The target was a Rieske domain-containing protein from Flavobacteriaceae.

Target sequence: MKPYLYLFISLAFMACSKNSVDENCNFIPNIGVNESFNLVFEPFSRLSIGTSIYVPNYGYRGIFITNTGSGYVAFEATDPNHIPSPCSKLTLSGNNAICGCEDANTYNLFTGLPVNNSELRCRLKEYRAEKTGNTLRVYN

Starting antibody Fv, numbered sequentially along each chain: VH: EVQLQESGPSLVKPSQTLSLTCSVTGDSITKNYWSWIRKFPGNKLEYMGYIYARGKTYYHPSLKSRISITRDTSKNQHYLQLSSVTTEDTATYYCANSPPKYWGEGTLVTVSA VL: DIVLTQSPATLSVTPGDSVSLSCRASQSVNMGLHWYQQKSHESPRLLIKYATTLESGIPSRFSGSGSGTDFTLSINSVETEDFGMYFCQQDFDDPLTFGGGTKLEIK

The two are predicted to dock like this:
Amino acid sequence: MKPYLYLFISLAFMACSKNSVDENCNFIPNIGVNESFNLVFEPFSRLSIGTSIYVPNYGYRGIFITNTGSGYVAFEATDPNHIPSPCSKLTLSGNNAICGCEDANTYNLFTGLPVNNSELRCRLKEYRAEKTGNTLRVYN
Amino acid sequence: EVQLQESGPSLVKPSQTLSLTCSVTGDSITKNYWSWIRKFPGNKLEYMGYIYARGKTYYHPSLKSRISITRDTSKNQHYLQLSSVTTEDTATYYCANSPPKYWGEGTLVTVSA
Amino acid sequence: DIVLTQSPATLSVTPGDSVSLSCRASQSVNMGLHWYQQKSHESPRLLIKYATTLESGIPSRFSGSGSGTDFTLSINSVETEDFGMYFCQQDFDDPLTFGGGTKLEIK
């Protein structure tokens, strides 16, 4: 009994060996973000509790900002579960972000976690979001 | 190390189909995007298309009616087919990963009667 | 299509000179701009990825700058092995496109 279990475990380890170099989650370019947004003005004035907005032109393909009710969360609009490409731009659908590639990887914008494929290893790249008065600072 | 090698005929007649093979060693073709790129006389580069890790393809709009990129994961190869070729398709053809870091050596294909 | 315009078309320099090569995009490509070197009878060689990141194994005399529409490849103290063609390439939007190239030649 035990010898067969040991052999099975050993074979599984070899099958999952380090020949694959693409298991990490840092395919997205490390682009600096340090922006201050005024919550009084469009589009940020639309951030009521439980809403998400898309903000273009920051990070690699823009950022999503969600008002969670207890604070703000910000995510990169690029699918982290494959090498960046034109299709890997995420688009806003309610409180979800959906990849434009064929697999349509979908992420919850409150948590950054995948919602439609349990095999996805990477969560959305997160930016820090800190509110001071009417200013929301988003940075990494 | 990842290595790529193009293979196929160096001479193709007009109106025929150009068929090339890219053989990949050192990585699985299911874990990356794979591209075909050609260089015309005069040093003009054209990104012809690519195949996603999960098998979907993208083609340059000017080639979309004539191009097919496919793969065989069991052989770790991907393929280019370009139909109805003319002398304007004469070029050196490269396969590469995406973003292109590892390139094949290139193969010159001449389209001539 | 995003057009990448490289200038100058040809740059003649003496080894030891420092040079800058320009790539300008017809619309923003953010940081999705890459630089390649191609010498005669060789395949292209990736130098700089995502506008500013030096590829592993590339000499530190190469550097990249810019974002959006205006990009620069800089070579600090050109060496004789650096002569050849240089191409920029964008993968931010389809179709993927290359610039027309800059020839760096000895004078």

Every structure and every effect on binding described here was predicted by computation, and none was measured.

The first design carried the light-chain substitution D93Y, in CDR-L3, where the aspartate made only glancing contact with Pro86 of the target. The change was predicted to be very harmful, and the starting antibody was retained. No reliable binding arrangement emerged for the tyrosine variant. So slight an original contact does not explain the size of the effect, although either the lost negative charge or the added bulk of an aromatic ring may have contributed.

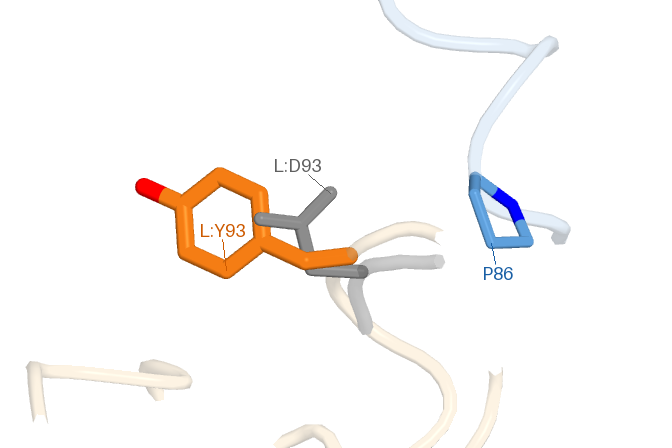
Light D93Y near target Pro86, with the old side chain in gray, the new one in orange and target residues in blue. Dashes in these pictures mark polar contacts in a single prediction; the description keeps to bonds found in a majority of the models.

The neighboring position was changed in light D94W, which replaced an aspartate that rested against target Pro86. This substitution was predicted to be harmful and was not kept. The antibody could not be placed on the target with any certainty. Tryptophan often stacks well on proline, but here the large indole may have been hard to accommodate, or the loop may have depended on a small, polar residue.

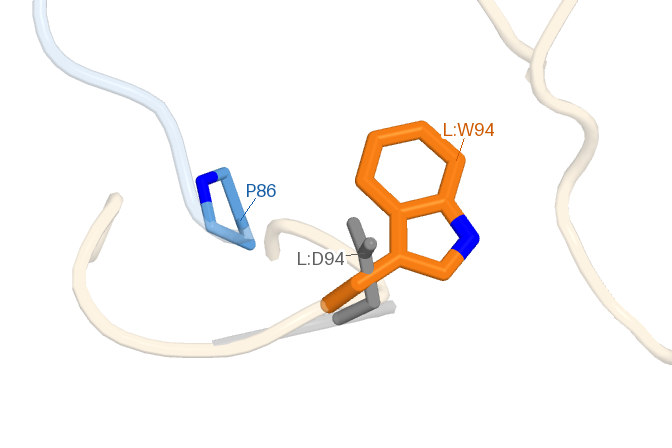
Light D94W beside target Pro86, with the variant superimposed on the pose of the earlier design.

Light D91N exchanged a carboxylate for an amide in the same loop, at a residue that lay just within reach of target Tyr60, Arg61, Ser85 and Pro86. The prediction was that this was helpful, and it became the best design so far. The asparagine kept the same faint contacts and also brushed target Pro84, which was too small a difference to account for the gain. Because the two side chains are nearly identical in shape, a plausible inference was that a neutral group, able to donate hydrogen bonds, suited the nearby backbone carbonyls of the target better than a negative charge did.

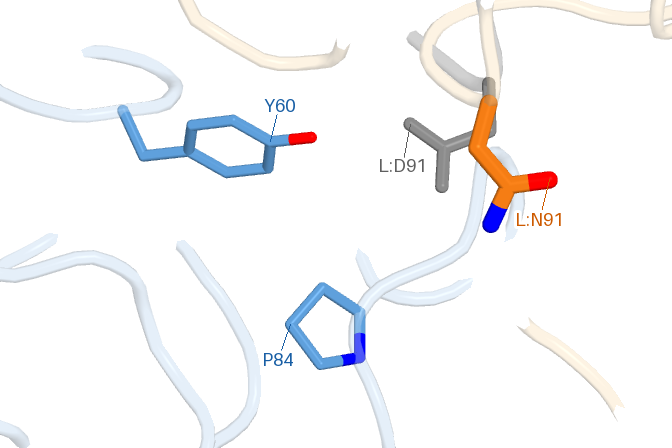
Light D91N with target Tyr60 and Pro84.

On that background, heavy Y52G removed a CDR-H2 side chain that had packed against target Cys87. This too was predicted to be helpful, and Gly52 joined light Asn91 in the best design so far. The glycine itself only grazed target Glu102, but the backbone of heavy Ala53 gained a hydrogen bond to that residue. Across the interface, light Met31 came to rest on target Pro29, while light Tyr50 gave up its packing on target Tyr60 and formed a hydrogen bond to the backbone of target Pro84. Removing the ring probably let CDR-H2 settle around Glu102, with a small adjustment of the whole antibody.

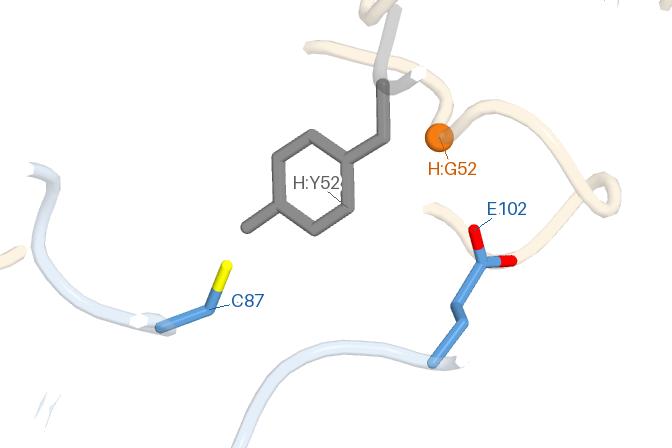
Heavy Y52G with target Cys87 and Glu102.

In CDR-L1, light N30Y replaced an asparagine that hydrogen-bonded to the backbone of target Gly59 and Tyr60 and also lay against Tyr60. The substitution was predicted to be strongly harmful and was discarded. The variant yielded no dependable model of the complex. A short polar side chain can reach a nearby backbone, whereas tyrosine holds its hydroxyl at the far end of a rigid ring, so it probably lost those bonds and crowded the target loop.

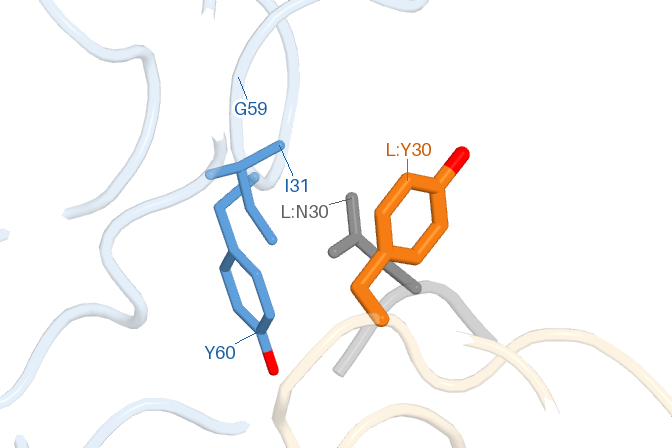
Light N30Y with target Ile31, Gly59 and Tyr60.

Light M31F altered the adjacent methionine, which sat on a hydrophobic patch formed by target Pro29 and Ile31. It was predicted to be harmful, so the methionine stayed. Phenylalanine packed on the same residues, and the contacts therefore offered no direct explanation. The flexible, unbranched methionine may simply have followed the contour of the patch more closely than a flat ring could.

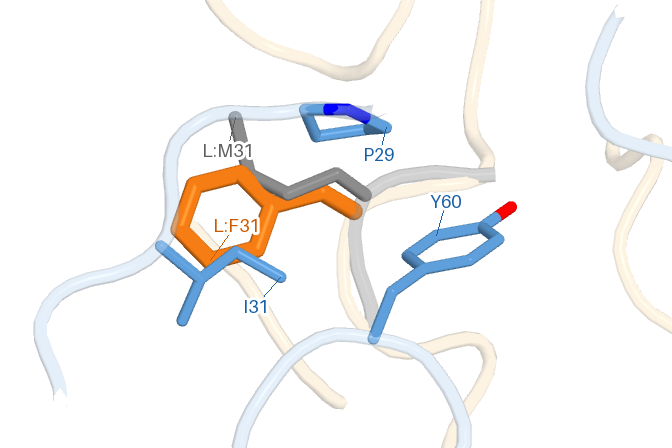
Light M31F with target Pro29, Ile31 and Tyr60.

Light D94V returned to the aspartate lying against target Pro86, this time with a small hydrophobic residue. The predicted effect was harmful, and Asp94 was retained. Valine still packed on the proline, so a lost contact was not the cause. Since both valine and tryptophan fared worse than aspartate, size alone was an unlikely explanation; the polarity of the carboxylate, or its influence on the shape of CDR-L3, seemed more likely to matter.

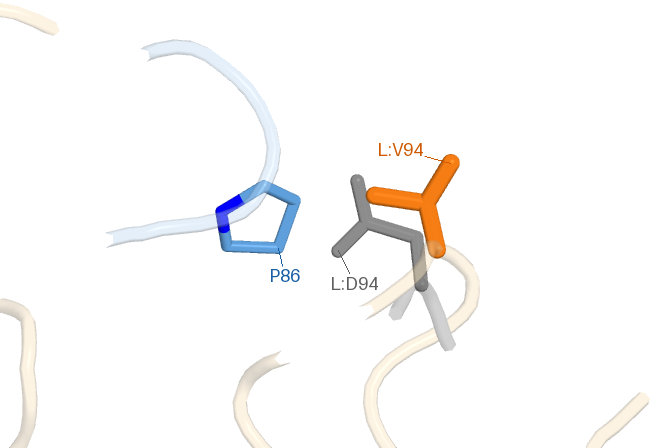
Light D94V beside target Pro86.

The next design, light F92S, shortened a CDR-L3 residue whose ring packed on target Tyr60 and Arg61 and whose backbone hydrogen-bonded to Arg61. This was predicted to be severely harmful and was not carried forward. No well-defined complex was obtained. Serine could in principle have made the same backbone bond, which suggested that the important loss was the aromatic surface covering the tyrosine and arginine side chains.

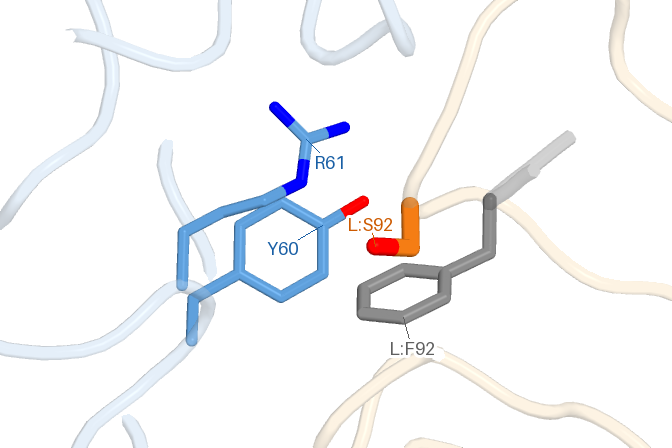
Light F92S with target Tyr60 and Arg61.

Heavy G55A was then combined with light M31L/G32A. The backbone of heavy Gly55 had hydrogen-bonded to target Glu102, light Met31 had packed on target Pro29 and Ile31, and light Gly32 had lightly touched target Tyr60. Together the substitutions were predicted to be very harmful, and none was adopted. The position of the antibody on the target became uncertain. Either alanine might have strained a turn that needed glycine, or the branched leucine might have fitted the hydrophobic patch poorly, but the effect could not be assigned to any one change.

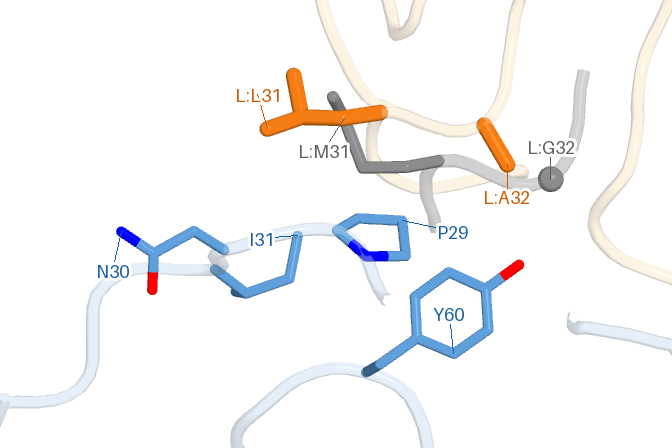
Light M31L/G32A with target Pro29, Asn30, Ile31 and Tyr60.

In CDR-H1, heavy Y33I replaced a tyrosine that, in the best design so far, leaned on target Cys87. The change was predicted to be harmless, though it brought no clear benefit and the tyrosine was kept. Isoleucine made no consistent contact with the target. That the packing could be lost without penalty implied that the aromatic ring had contributed little.

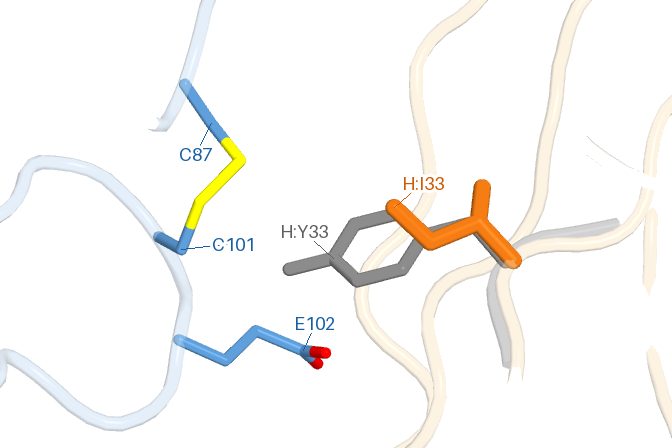
Heavy Y33I with target Cys87, Cys101 and Glu102.

Heavy R54Y concerned a CDR-H2 arginine that lay along target Glu102 and Asp103 and hydrogen-bonded to Glu102 through its backbone. A harmful effect was predicted, and the arginine remained. Tyrosine preserved both the packing and the backbone bond. The likely difference was electrostatic, since a positive side chain complements adjacent acidic residues even without forming a defined salt bridge.

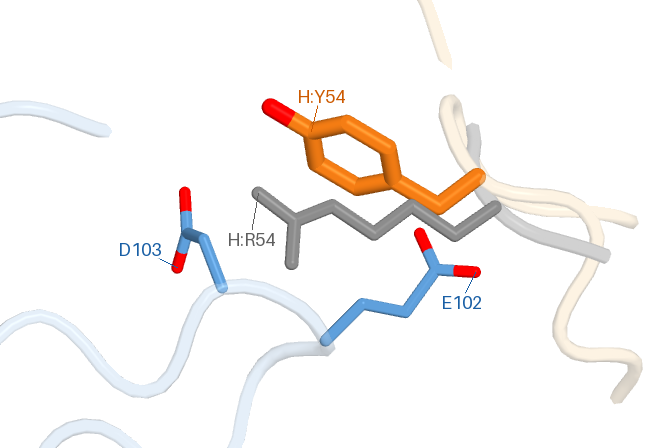
Heavy R54Y with target Glu102 and Asp103.

With heavy Y33K, the tyrosine resting on target Cys87 was exchanged for a long, positively charged residue. This substitution was predicted to be helpful and was added to the best design so far. The lysine formed a hydrogen bond to target Ser85. Isoleucine had shown that merely giving up the ring achieved little, so the gain probably came from the reach and polar tip of lysine, perhaps aided by the acidic residues on this side of the target.

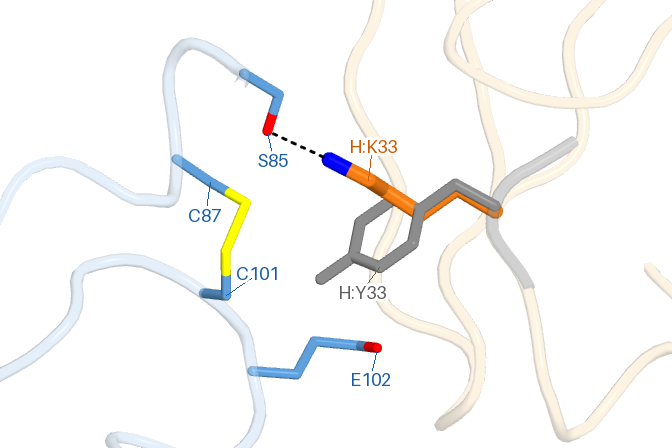
Heavy Y33K with target Ser85, Cys87, Cys101 and Glu102.

Heavy G52V restored a side chain at the glycine that just reached target Glu102. It was predicted to be highly harmful, and Gly52 was kept. Valine made a similarly faint contact, but the backbones of heavy Ala53, Arg54 and Gly55 all lost their hydrogen bonds to Glu102. Glycine had now outperformed both tyrosine and valine, which suggested that the loop needed free space or backbone flexibility here to cradle the glutamate.

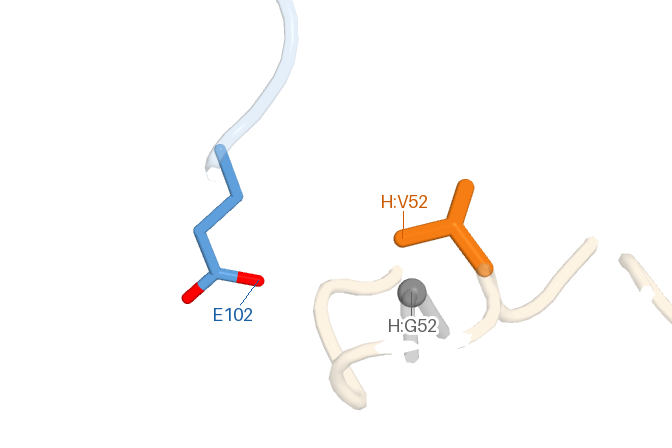
Heavy G52V near target Glu102.

Another design combined heavy S98E/K101E with light N30S. Neither of the CDR-H3 residues had been in stable contact with the target, whereas light Asn30 had bonded to the backbone of target Gly59 and Tyr60 and packed on Tyr60. The combination was predicted to be helpful, and all three substitutions were retained. Heavy Glu98 skimmed target Ile83 and Ser85, while heavy Glu101 remained out of contact. Light Ser30 kept the packing and backbone bond with Tyr60 but lost the bond to Gly59. These contacts did not explain the improvement, and no single substitution could be credited, although serine, unlike tyrosine, was evidently small enough to be accommodated at light position 30.

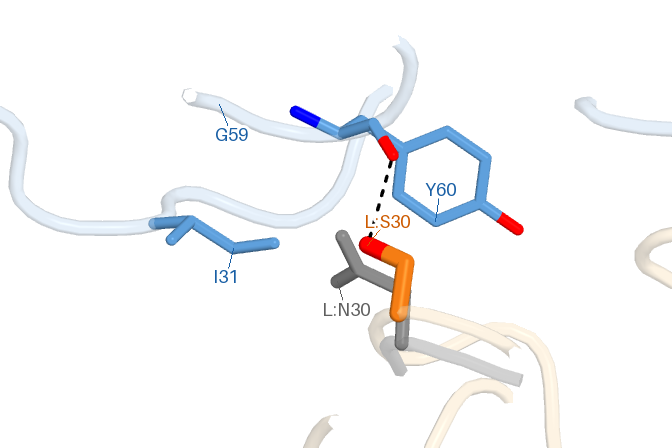
Light N30S with target Ile31, Gly59 and Tyr60.

This was the best design overall. It carried heavy Y33K/Y52G/S98E/K101E and light N30S/D91N, and was predicted to bind far better than the starting antibody, with a confidently modelled interface.

Final sequence: VH: EVQLQESGPSLVKPSQTLSLTCSVTGDSITKNKWSWIRKFPGNKLEYMGYIGARGKTYYHPSLKSRISITRDTSKNQHYLQLSSVTTEDTATYYCANEPPEYWGEGTLVTVSA VL: DIVLTQSPATLSVTPGDSVSLSCRASQSVSMGLHWYQQKSHESPRLLIKYATTLESGIPSRFSGSGSGTDFTLSINSVETEDFGMYFCQQNFDDPLTFGGGTKLEIK

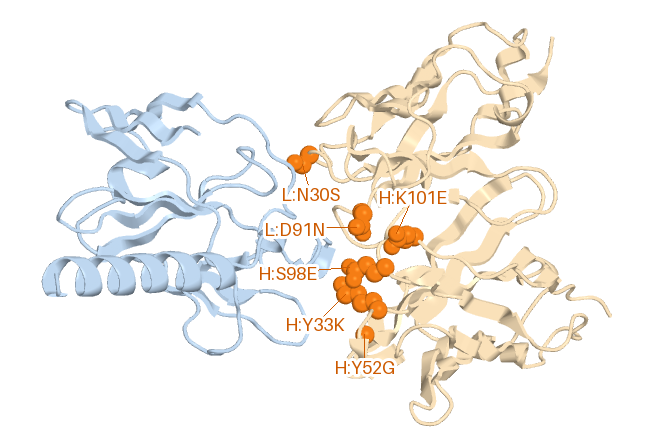
The final complex, with the target in pale blue, the antibody in pale orange and the side chains that differ from the start as orange spheres.

Taken together, the predictions favored a heavy chain that held target Glu102 with the backbone of residues 53 to 56, supported by glycine at position 52 and a positive side chain at 54. At heavy position 33 they favored lysine, which reached target Ser85. In the light chain they favored a small polar residue at 30 for the backbone of target Tyr60, flexible methionine at 31 for target Pro29 and Ile31, and an aromatic ring at 92 over target Tyr60 and Arg61. Neutral asparagine was preferred at light 91, and in the final model both it and light Tyr50 bonded to the backbone of target Pro84. Aspartate was favored at light 93, where it ultimately formed a salt bridge with target Arg61, and at light 94, which packed on target Pro86 alongside light Leu96. The changes to avoid, on these predictions, were added bulk at heavy 52, loss of the charge at heavy 54 or the ring at light 92, aromatic residues at light 30, 31 or 93, and hydrophobic replacements at light 94.